Recognition of UPF0102 protein BGO92_15420 by an antibody Fv

Target, UPF0102 protein BGO92_15420 from Rhodospirillales: MSERSRTGKRAETVAAWWLRLKGFAILARGWSSRRGSGAGEIDIVARRGNLLAFVEVKARADQESAAHALRPAQRSRISRGAQAFVAAHPHLQRCAMRFDVILVSPGRWPCHISDAWRMDA

Starting Fv, with heavy chain (HC) and light chain (LC) each numbered sequentially: VH: QVQLQESGPGLVKPSETLSLTCAVSGHSISGGYLWGWIRQPPGRGLEWIGSIYYTGKTFTNPSLKSRATISVDTSKNQFSLKLNSVTAADTAVYYCARMNIYIPYFEYWGQGTLVTVSS VL: DIQLTQSPSFLSASVGDRVTIICRASQGISDDLAWYQQKPGKAPKLLIYAASNLQSGVPSRFSGSGSGTEFTLTISSLQPEDFATYYCQQVYALPLTFGQGTKVEIK

The predicted pose of the binder on its target:
């Protein structure tokens, strides 16, 4: 349990560096709106030009729950969180929003799944 | 074992360019590592100058971005720092160091080299 | 930029004392903090990474704790070789920043 928790925290730090290497600026980590509007915490918010990526980070020990296995409720919470983030940062309202997943495991290159899901219409 | 060694002139005139090279031995510069430059003025604290990935991607402290250039030469297993337009405020011990992206802390450091900017 | 402020800046202690050094961050930085030891004329040496993980080869009398904005380095029983300056460093955001240092002198 403690090892999994530490692996998850380390995975976010690794993912942030991987995003920086790809030219992203990290705008926020562990971001949440103040209230329980159903908005979920966003692991990483990153920007590259006009692209605003909302990134979920997973340790590879959970590979059976790959990106396609993210539950609809979790996707919905993150999407509402992204809307709240943009509402709180008006200068970003014209950016194209994208939802990504990064899979991290020790000793292996991160796997970055761009555009892993889309916000409901 | 991984060893890092700074080299370059120890004395630089004001307004000229400080130029340092870090030679890496015992391990390839390629891979999941960031190669950093950190400086320490005499009797003062540590300042991160910047870091470079072996592909050439750099990250530079905004306070030095206009003057600092970090480069890498994978064929020589070396990376370098150039700092333009130096003043007495740039007098410091300059360290090179390695950060493992998977444990992103500077775990290996060179011995450091003092660079004095003479007035 | 994330500022790290160490307390105290200087302390004097006897061999065998328990020593505590605090690092405070200007914003939450999760567990993304390291502690370094630097002896005069030497490069910094990594002691603690990710707030609480002891680096290989570091004596077990060193420990780290904390998260978010407040972090602690503890030396459970100070030894003569622990006379040094100690720095915290964050890797949460760029630019990477260090605390101002804590100089530990043995009485």
């Amino acid at each position: 349990m403690s090892e999994r928790s530490r692996t998850g925290k380390r995975a976010e730090t690794v993912a942030a560096w991987w995003l920086r290497l790809k030219g992203f600026a990290i705008l926020a980590r562990g971001w949440s709106s103040r209230r329980g509007s159903g908005a979920g915490e966003i692991d990483i918010v990153a920007r590259r030009g006009n692209l605003l990526a909302f990134v979920e980070v997973k340790a590879r020990a959970d590979q059976e729950s790959a990106a396609h296995a993210l539950r609809p409720a979790q996707r919905s919470r993150i999407s509402r969180g992204a809307q709240a983030f943009v509402a709180a940062h008006p200068h970003l309202q014209r950016c194209a929003m994208r939802f990504d997943v990064i899979l991290v495991s020790p000793g292996r290159w991160p796997c970055h799944i761009s555009d892993a899901w889309r916000m409901d219409a | 074992q991984v060893q890092l060694q700074e080299s370059g002139p120890g004395l630089v005139k004001p307004s000229e360019t400080l130029s340092l090279t870090c030679a890496v031995s015992g391990h390839s510069i390629s891979g999941g590592y960031l190669w950093g430059w950190i400086r320490q003025p005499p009797g003062r604290g540590l300042e991160w100058i910047g870091s470079i990935y072996y592909t050439g991607k750099t990250f530079t402290n905004p306070s030095l971005k206009s003057r600092a250039t970090i480069s890498v030469d994978t064929s020589k297993n070396q990376f370098s720092l150039k700092l333009n337009s130096v003043t007495a405020a740039d007098t410091a011990v300059y360290y090179c160091a390695r950060m493992n992206i998977y444990i992103p802390y500077f775990e290996y450091w060179g011995q450091g080299t003092l660079v004095t900017v003479s007035s | 930029d994330i500022q790290l402020t160490q307390s105290p800046s200087f302390l004097s202690a006897s061999v065998g004392d328990r020593v505590t050094i605090i690092c405070r961050a200007s914003q939450g930085i999760s567990d993304d903090l390291a502690w370094y030891q630097q002896k005069p004329g030497k490069a910094p040496k990594l002691l603690i990474y990710a707030a609480s993980n002891l680096q290989s080869g570091v004596p077990s009398r060193f420990s780290g704790s904390g998260s978010g904005t407040e972090f602690t380095l503890t030396i459970s029983s100070l030894q003569p070789e622990d006379f040094a300056t100690y720095y915290c460093q964050q890797v949460y955001a760029l630019p990477l920043t260090f605390g101002q240092g804590t100089k530990v002198e043995i009485k």

All structures and binding outcomes described here were computed predictions rather than measurements.

1. HC Gly31Ser + LC Asp32Tyr was expected to be a much weaker binder than the starting design, the initial running best. In CDR-L1, LC Asp32 had hydrogen-bonded to target Thr13 and formed a salt bridge with Arg29, while HC Gly31 in CDR-H1 only grazed target Trp109. The variant could not be placed reliably. Tyrosine lacks the charge for that salt bridge, a plausible cost, although the swaps were not tested separately.

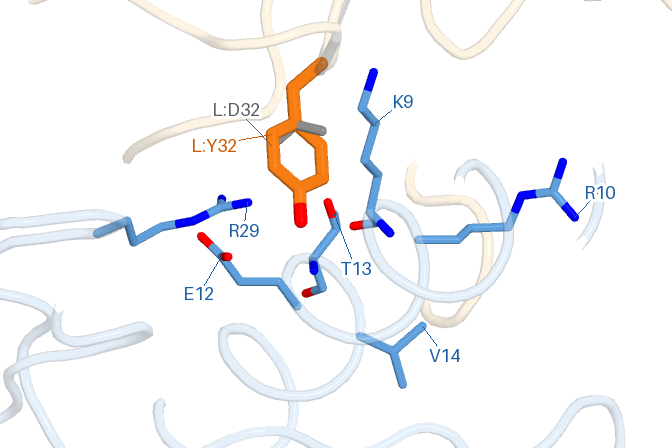
LC Asp32Tyr laid onto the earlier pose near target Thr13 and Arg29, with the old side chain gray, the new one orange and target residues blue. Only one of the repeated predictions is pictured each time, with dashes for its possible hydrogen bonds; the text counts only contacts that most of the models share.

2. HC Gly31Phe + LC Leu96Val also gave a much weaker expected binder, with no dependable model of the complex. HC Gly31 and LC Leu96, in CDR-L3, had only brushed target Trp109 and Trp17, respectively, so their contacts did not explain the result.

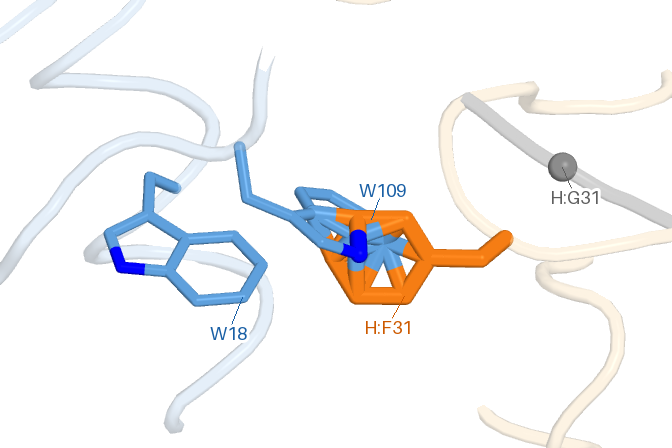
HC Gly31Phe near target Trp18 and Trp109.

3. With HC Tyr102Asp + LC Leu94Pro, a far weaker binder was expected, and its placement was uncertain. HC Tyr102 in CDR-H3 had rested against target Val14, Arg108 and Trp109, hydrogen-bonding to the backbone of the latter two. LC Leu94 in CDR-L3 had lain against target Trp17 and Arg20. Both replacements offered less surface for packing, and proline may also have constrained its loop.

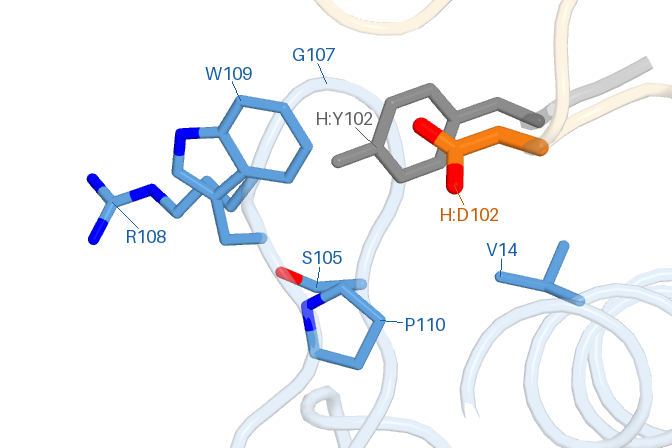
HC Tyr102Asp laid onto the earlier pose near target Val14, Arg108 and Trp109.

4. HC Phe59Ile + LC Tyr92Phe was expected to be a much weaker binder. HC Phe59 in CDR-H2 had covered target Trp17, Arg20 and Leu21. LC Tyr92 in CDR-L3 had leaned on target Arg29 and hydrogen-bonded to its backbone, while its own backbone bonded to Arg20 and Arg29. No reliable complex emerged to show which of these contacts had suffered.

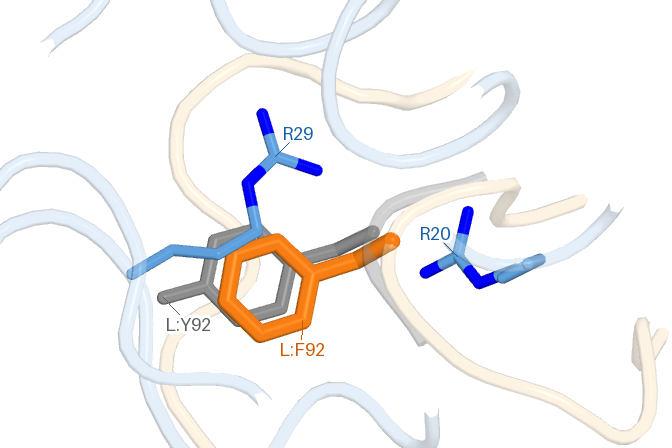
LC Tyr92Phe near target Arg20 and Arg29.

5. LC Asn53Gln + LC Tyr92Phe was expected to be about as strong a binder as the running best, which was retained. LC Phe92 lost the hydrogen bond to the target Arg29 backbone but kept its packing and its own backbone bonds. LC Gln53 in CDR-L2 stayed marginal, near target Arg6, and LC Leu96 settled against target Trp17. The hydroxyl thus seemed dispensable, pointing to HC Phe59Ile as the likelier problem in design 4.

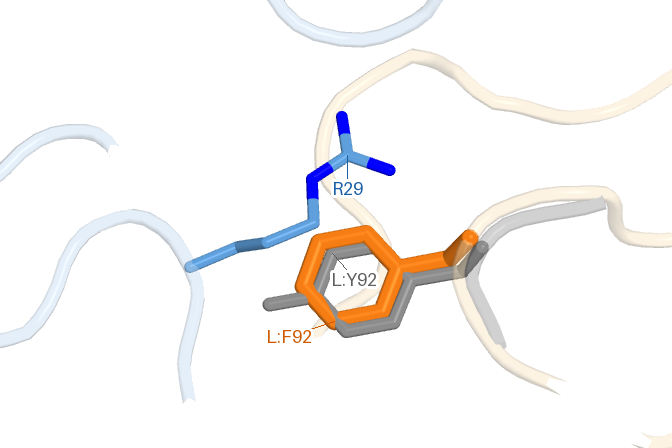
LC Tyr92Phe beside target Arg29.

6. HC Leu34Tyr + HC Met99Ile produced a far weaker expected binder that could not be positioned with confidence. Both original residues, in CDR-H1 and CDR-H3, had pressed against target Trp17. A bulkier ring or a stiffer, branched chain may have fitted poorly around that indole.

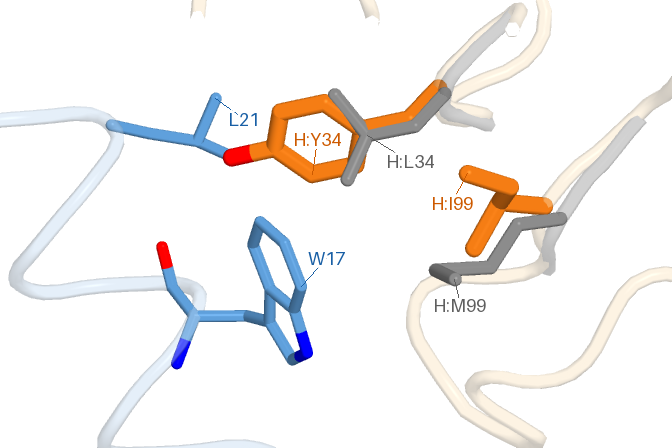
HC Leu34Tyr + HC Met99Ile laid onto the earlier pose near target Trp17 and Leu21.

7. HC Phe59Leu + HC Tyr102Arg was expected to be a stronger binder and became the running best. HC Leu59 kept only the packing against target Trp17. HC Arg102 gave up tyrosine's hydrogen bonds and its contacts with target Val14 and Arg108, but still lay against Trp109 and bonded to the Gly107 backbone. Elsewhere, HC Leu34 reached target Leu21, LC Leu96 met target Trp17, and the LC Val91 backbone bonded to that tryptophan, while LC Tyr92 lost its bond to the target Arg29 backbone. Closer seating around Trp17 may have outweighed the losses.

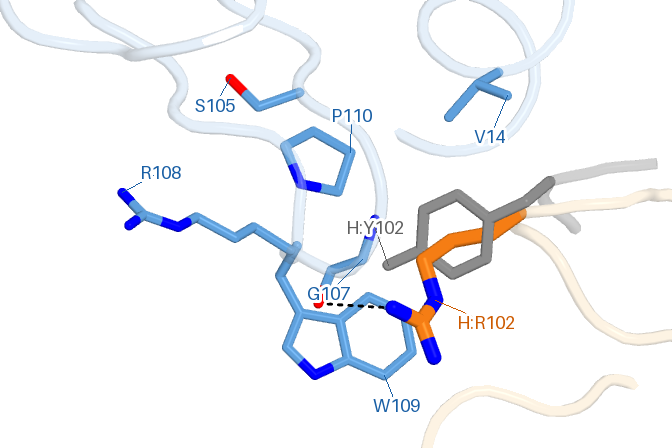
HC Tyr102Arg near target Gly107, Arg108 and Trp109.

8. HC Lys57Ile + LC Ser52Asp gave a stronger expected binder, and both swaps were carried forward. In CDR-L2, LC Ser52 had scarcely reached target Arg6, whereas aspartate formed a salt bridge with Arg10. HC Ile57 in CDR-H2, like the lysine before it, only skimmed target Arg20, Leu21 and Gly23. The new ion pair was the visible gain, though removing a positive charge near this basic surface may also have helped.

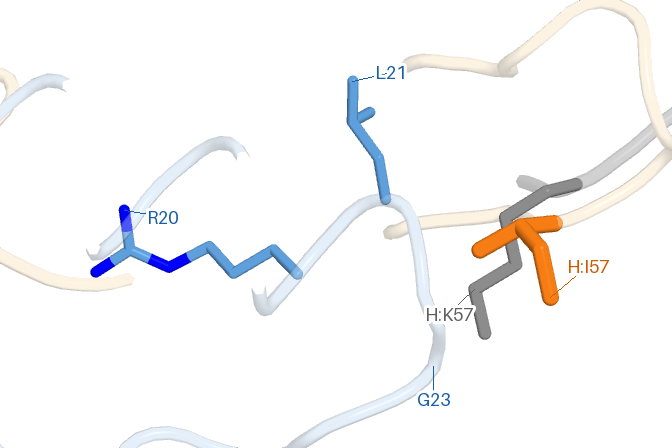
HC Lys57Ile near target Arg20, Leu21 and Gly23.

9. HC Arg102Glu + LC Leu96Asn was expected to be a much weaker binder than design 8. HC Glu102 bonded to the backbone of target Gly107 and Arg108 but no longer lay against Trp109. LC Asn96 still touched target Trp17, now with a polar amide. Closer contacts from HC Ile57 to target Leu21, and from HC Leu59 to target Trp17 and Arg20, did not compensate. Poorer nonpolar cover of the two tryptophans was a plausible cause.

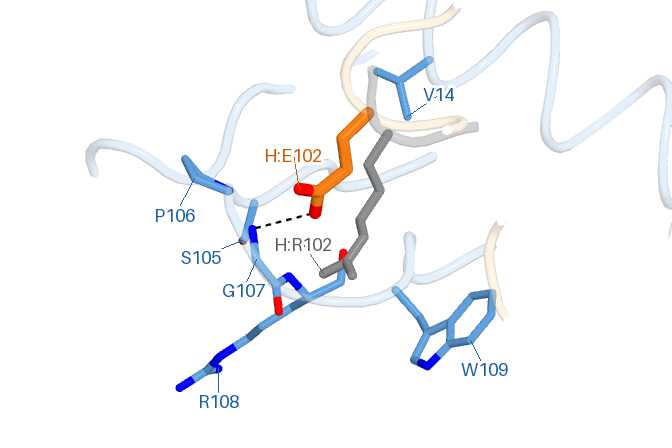
HC Arg102Glu near target Gly107, Arg108 and Trp109.

10. For HC Leu59Ile + HC Met99Ala, the expectation was a far weaker binder, without a trustworthy pose. HC Leu59 had only lightly touched target Trp17 and Arg20 in the running best, but HC Met99 had lain against Trp17, and alanine could have left a gap there. Isoleucine at HC position 59 was also suspect, given design 4.

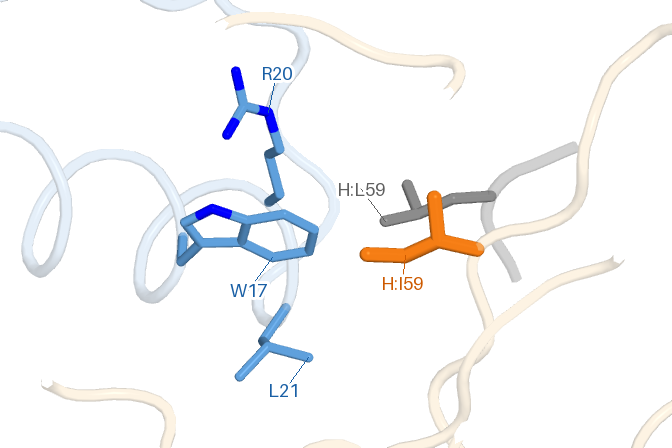
HC Leu59Ile near target Trp17, Arg20 and Leu21.

11. HC Leu34Gly + LC Ala93Leu was expected to be a much weaker binder, and its position on the target was unresolved. Glycine removed a side chain that had spanned target Trp17 and Leu21. LC Ala93 in CDR-L3 had just reached target Arg20, where leucine may have caused crowding.

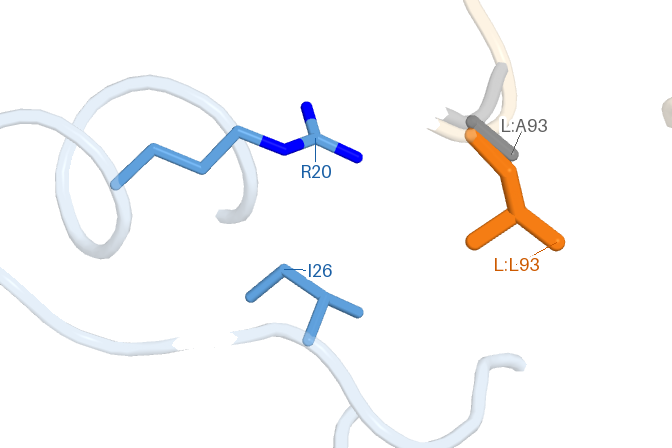
LC Ala93Leu near target Arg20 and Ile26.

12. LC Asp32His + LC Leu94Glu yielded a far weaker expected binder with no credible placement. Histidine removed the carboxylate that had engaged target Thr13 and Arg29, and glutamate replaced a leucine lying against target Arg20. As in design 1, loss of the salt bridge was a possible cause, and an acid introduced near another arginine did not rescue the design.

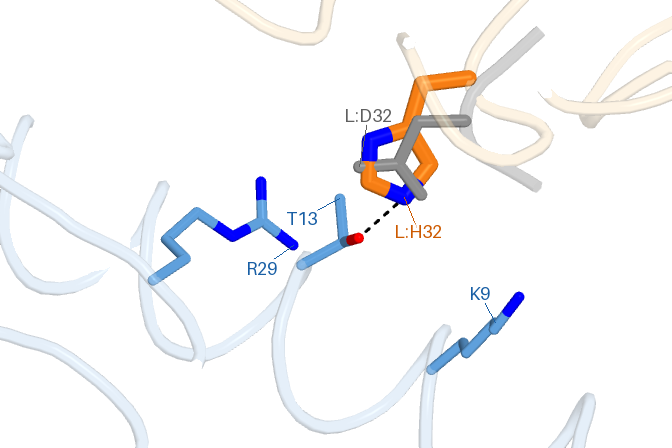
LC Asp32His near target Lys9, Thr13 and Arg29.

13. HC Gly32Ile + LC Asp31Leu was expected to be a stronger binder and replaced design 8 as the running best. In CDR-H1, HC Gly32 had hardly touched target Trp109, whereas isoleucine nestled against both Trp18 and Trp109. In CDR-L1, LC Asp31 had contacted target Lys9 and paired with Arg10; leucine traded that salt bridge for packing along Met1, Arg6, Lys9 and Arg10. HC Ile57 also gained contact with target Lys22 and LC Val91 with target Trp17, while HC Pro104 left target Thr13. Broader nonpolar contact, presumably including the aliphatic stems of the basic residues, probably explained the gain.

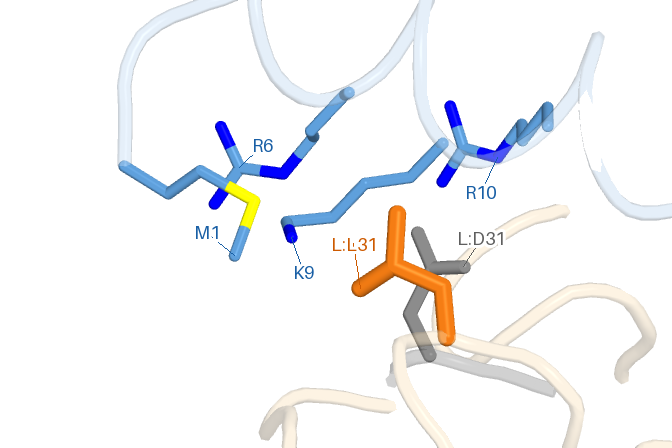
LC Asp31Leu near target Met1, Arg6, Lys9 and Arg10.

14. HC Tyr53Lys + LC Ala50Ile was expected to be a much weaker binder. HC Lys53 in CDR-H2 kept tyrosine's contact with target Leu21 and added a bond to its backbone. LC Ile50 in CDR-L2 still touched target Arg10 but lost the bond that alanine's backbone had made to it. HC Ile57 also drew away from target Lys22, and LC Leu94 from target Arg20, suggesting a disturbed fit beyond the swapped sites.

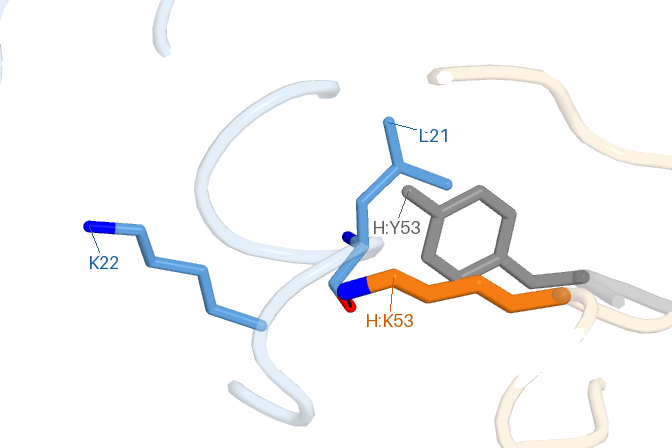
HC Tyr53Lys near target Leu21 and Lys22.

15. HC Ile57Arg + LC Leu31Asp gave a weaker expected binder, leaving the running best unchanged. HC Arg57 preserved the contacts with target Lys22 and Gly23 and added a bond to the Leu21 backbone. LC Asp31 lost leucine's broad packing, only grazing target Arg6 and Lys9 and forming no salt bridge. LC Val91 lost its packing against target Trp17, while HC Pro104 returned to target Thr13. This was consistent with a preference for leucine at LC position 31, although a positive charge beside target Lys22 may also have been costly.

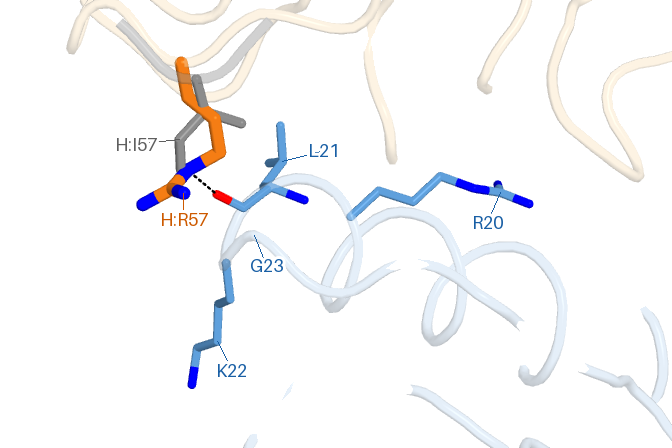
HC Ile57Arg near target Leu21, Lys22 and Gly23.

Design 13 was the best overall and was expected to be a much stronger binder than the starting Fv, with a confidently predicted interface. It carried HC Gly32Ile + HC Lys57Ile + HC Phe59Leu + HC Tyr102Arg + LC Asp31Leu + LC Ser52Asp.

Final sequence: VH: QVQLQESGPGLVKPSETLSLTCAVSGHSISGIYLWGWIRQPPGRGLEWIGSIYYTGITLTNPSLKSRATISVDTSKNQFSLKLNSVTAADTAVYYCARMNIRIPYFEYWGQGTLVTVSS VL: DIQLTQSPSFLSASVGDRVTIICRASQGISLDLAWYQQKPGKAPKLLIYAADNLQSGVPSRFSGSGSGTEFTLTISSLQPEDFATYYCQQVYALPLTFGQGTKVEIK

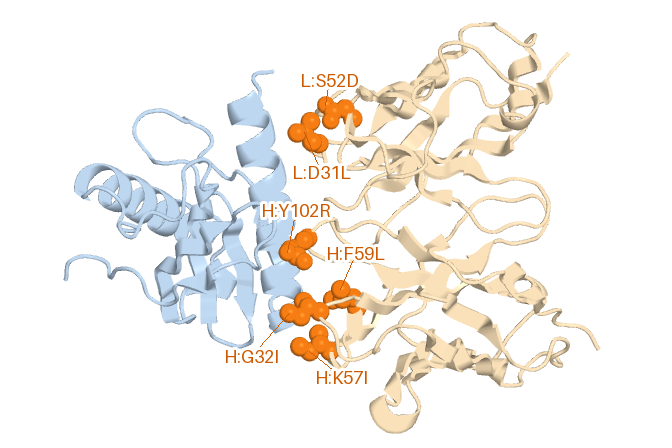
The final complex, with the target pale blue, the binder pale orange and side chains that differ from the start as orange spheres.

The predictions favored nonpolar cover of the target's helical Trp17, Trp18 and Leu21 and its loop residue Trp109. HC Leu34, Met99, Ile101 and Pro104, with LC Val91 and Leu96, surrounded target Trp17. HC Ile32 bridged target Trp18 and Trp109, HC Tyr53 covered target Leu21, and HC Ile57 lay along target Lys22 and Gly23. At HC position 102, a long side chain able both to lie against target Trp109 and to bond to the loop backbone was preferred.

The target's basic residues favored a mixture of charge and packing. Acids suited LC position 32, facing target Thr13 and Arg29, and LC position 52, facing target Arg6 and Arg10. Leucines suited LC position 31, along target Arg6, Lys9 and Arg10, and LC position 94, against target Arg20. Small LC Ala50 and aromatic LC Tyr92 added backbone hydrogen bonds to target arginines.

The predictions disfavored designs that removed LC Asp32, changed HC Leu34 or Met99, shrank LC Leu96 or made it polar, or placed isoleucine at HC position 59 or an acid at HC position 102. Because every swap was made with a partner, these preferences for individual positions remained inferences.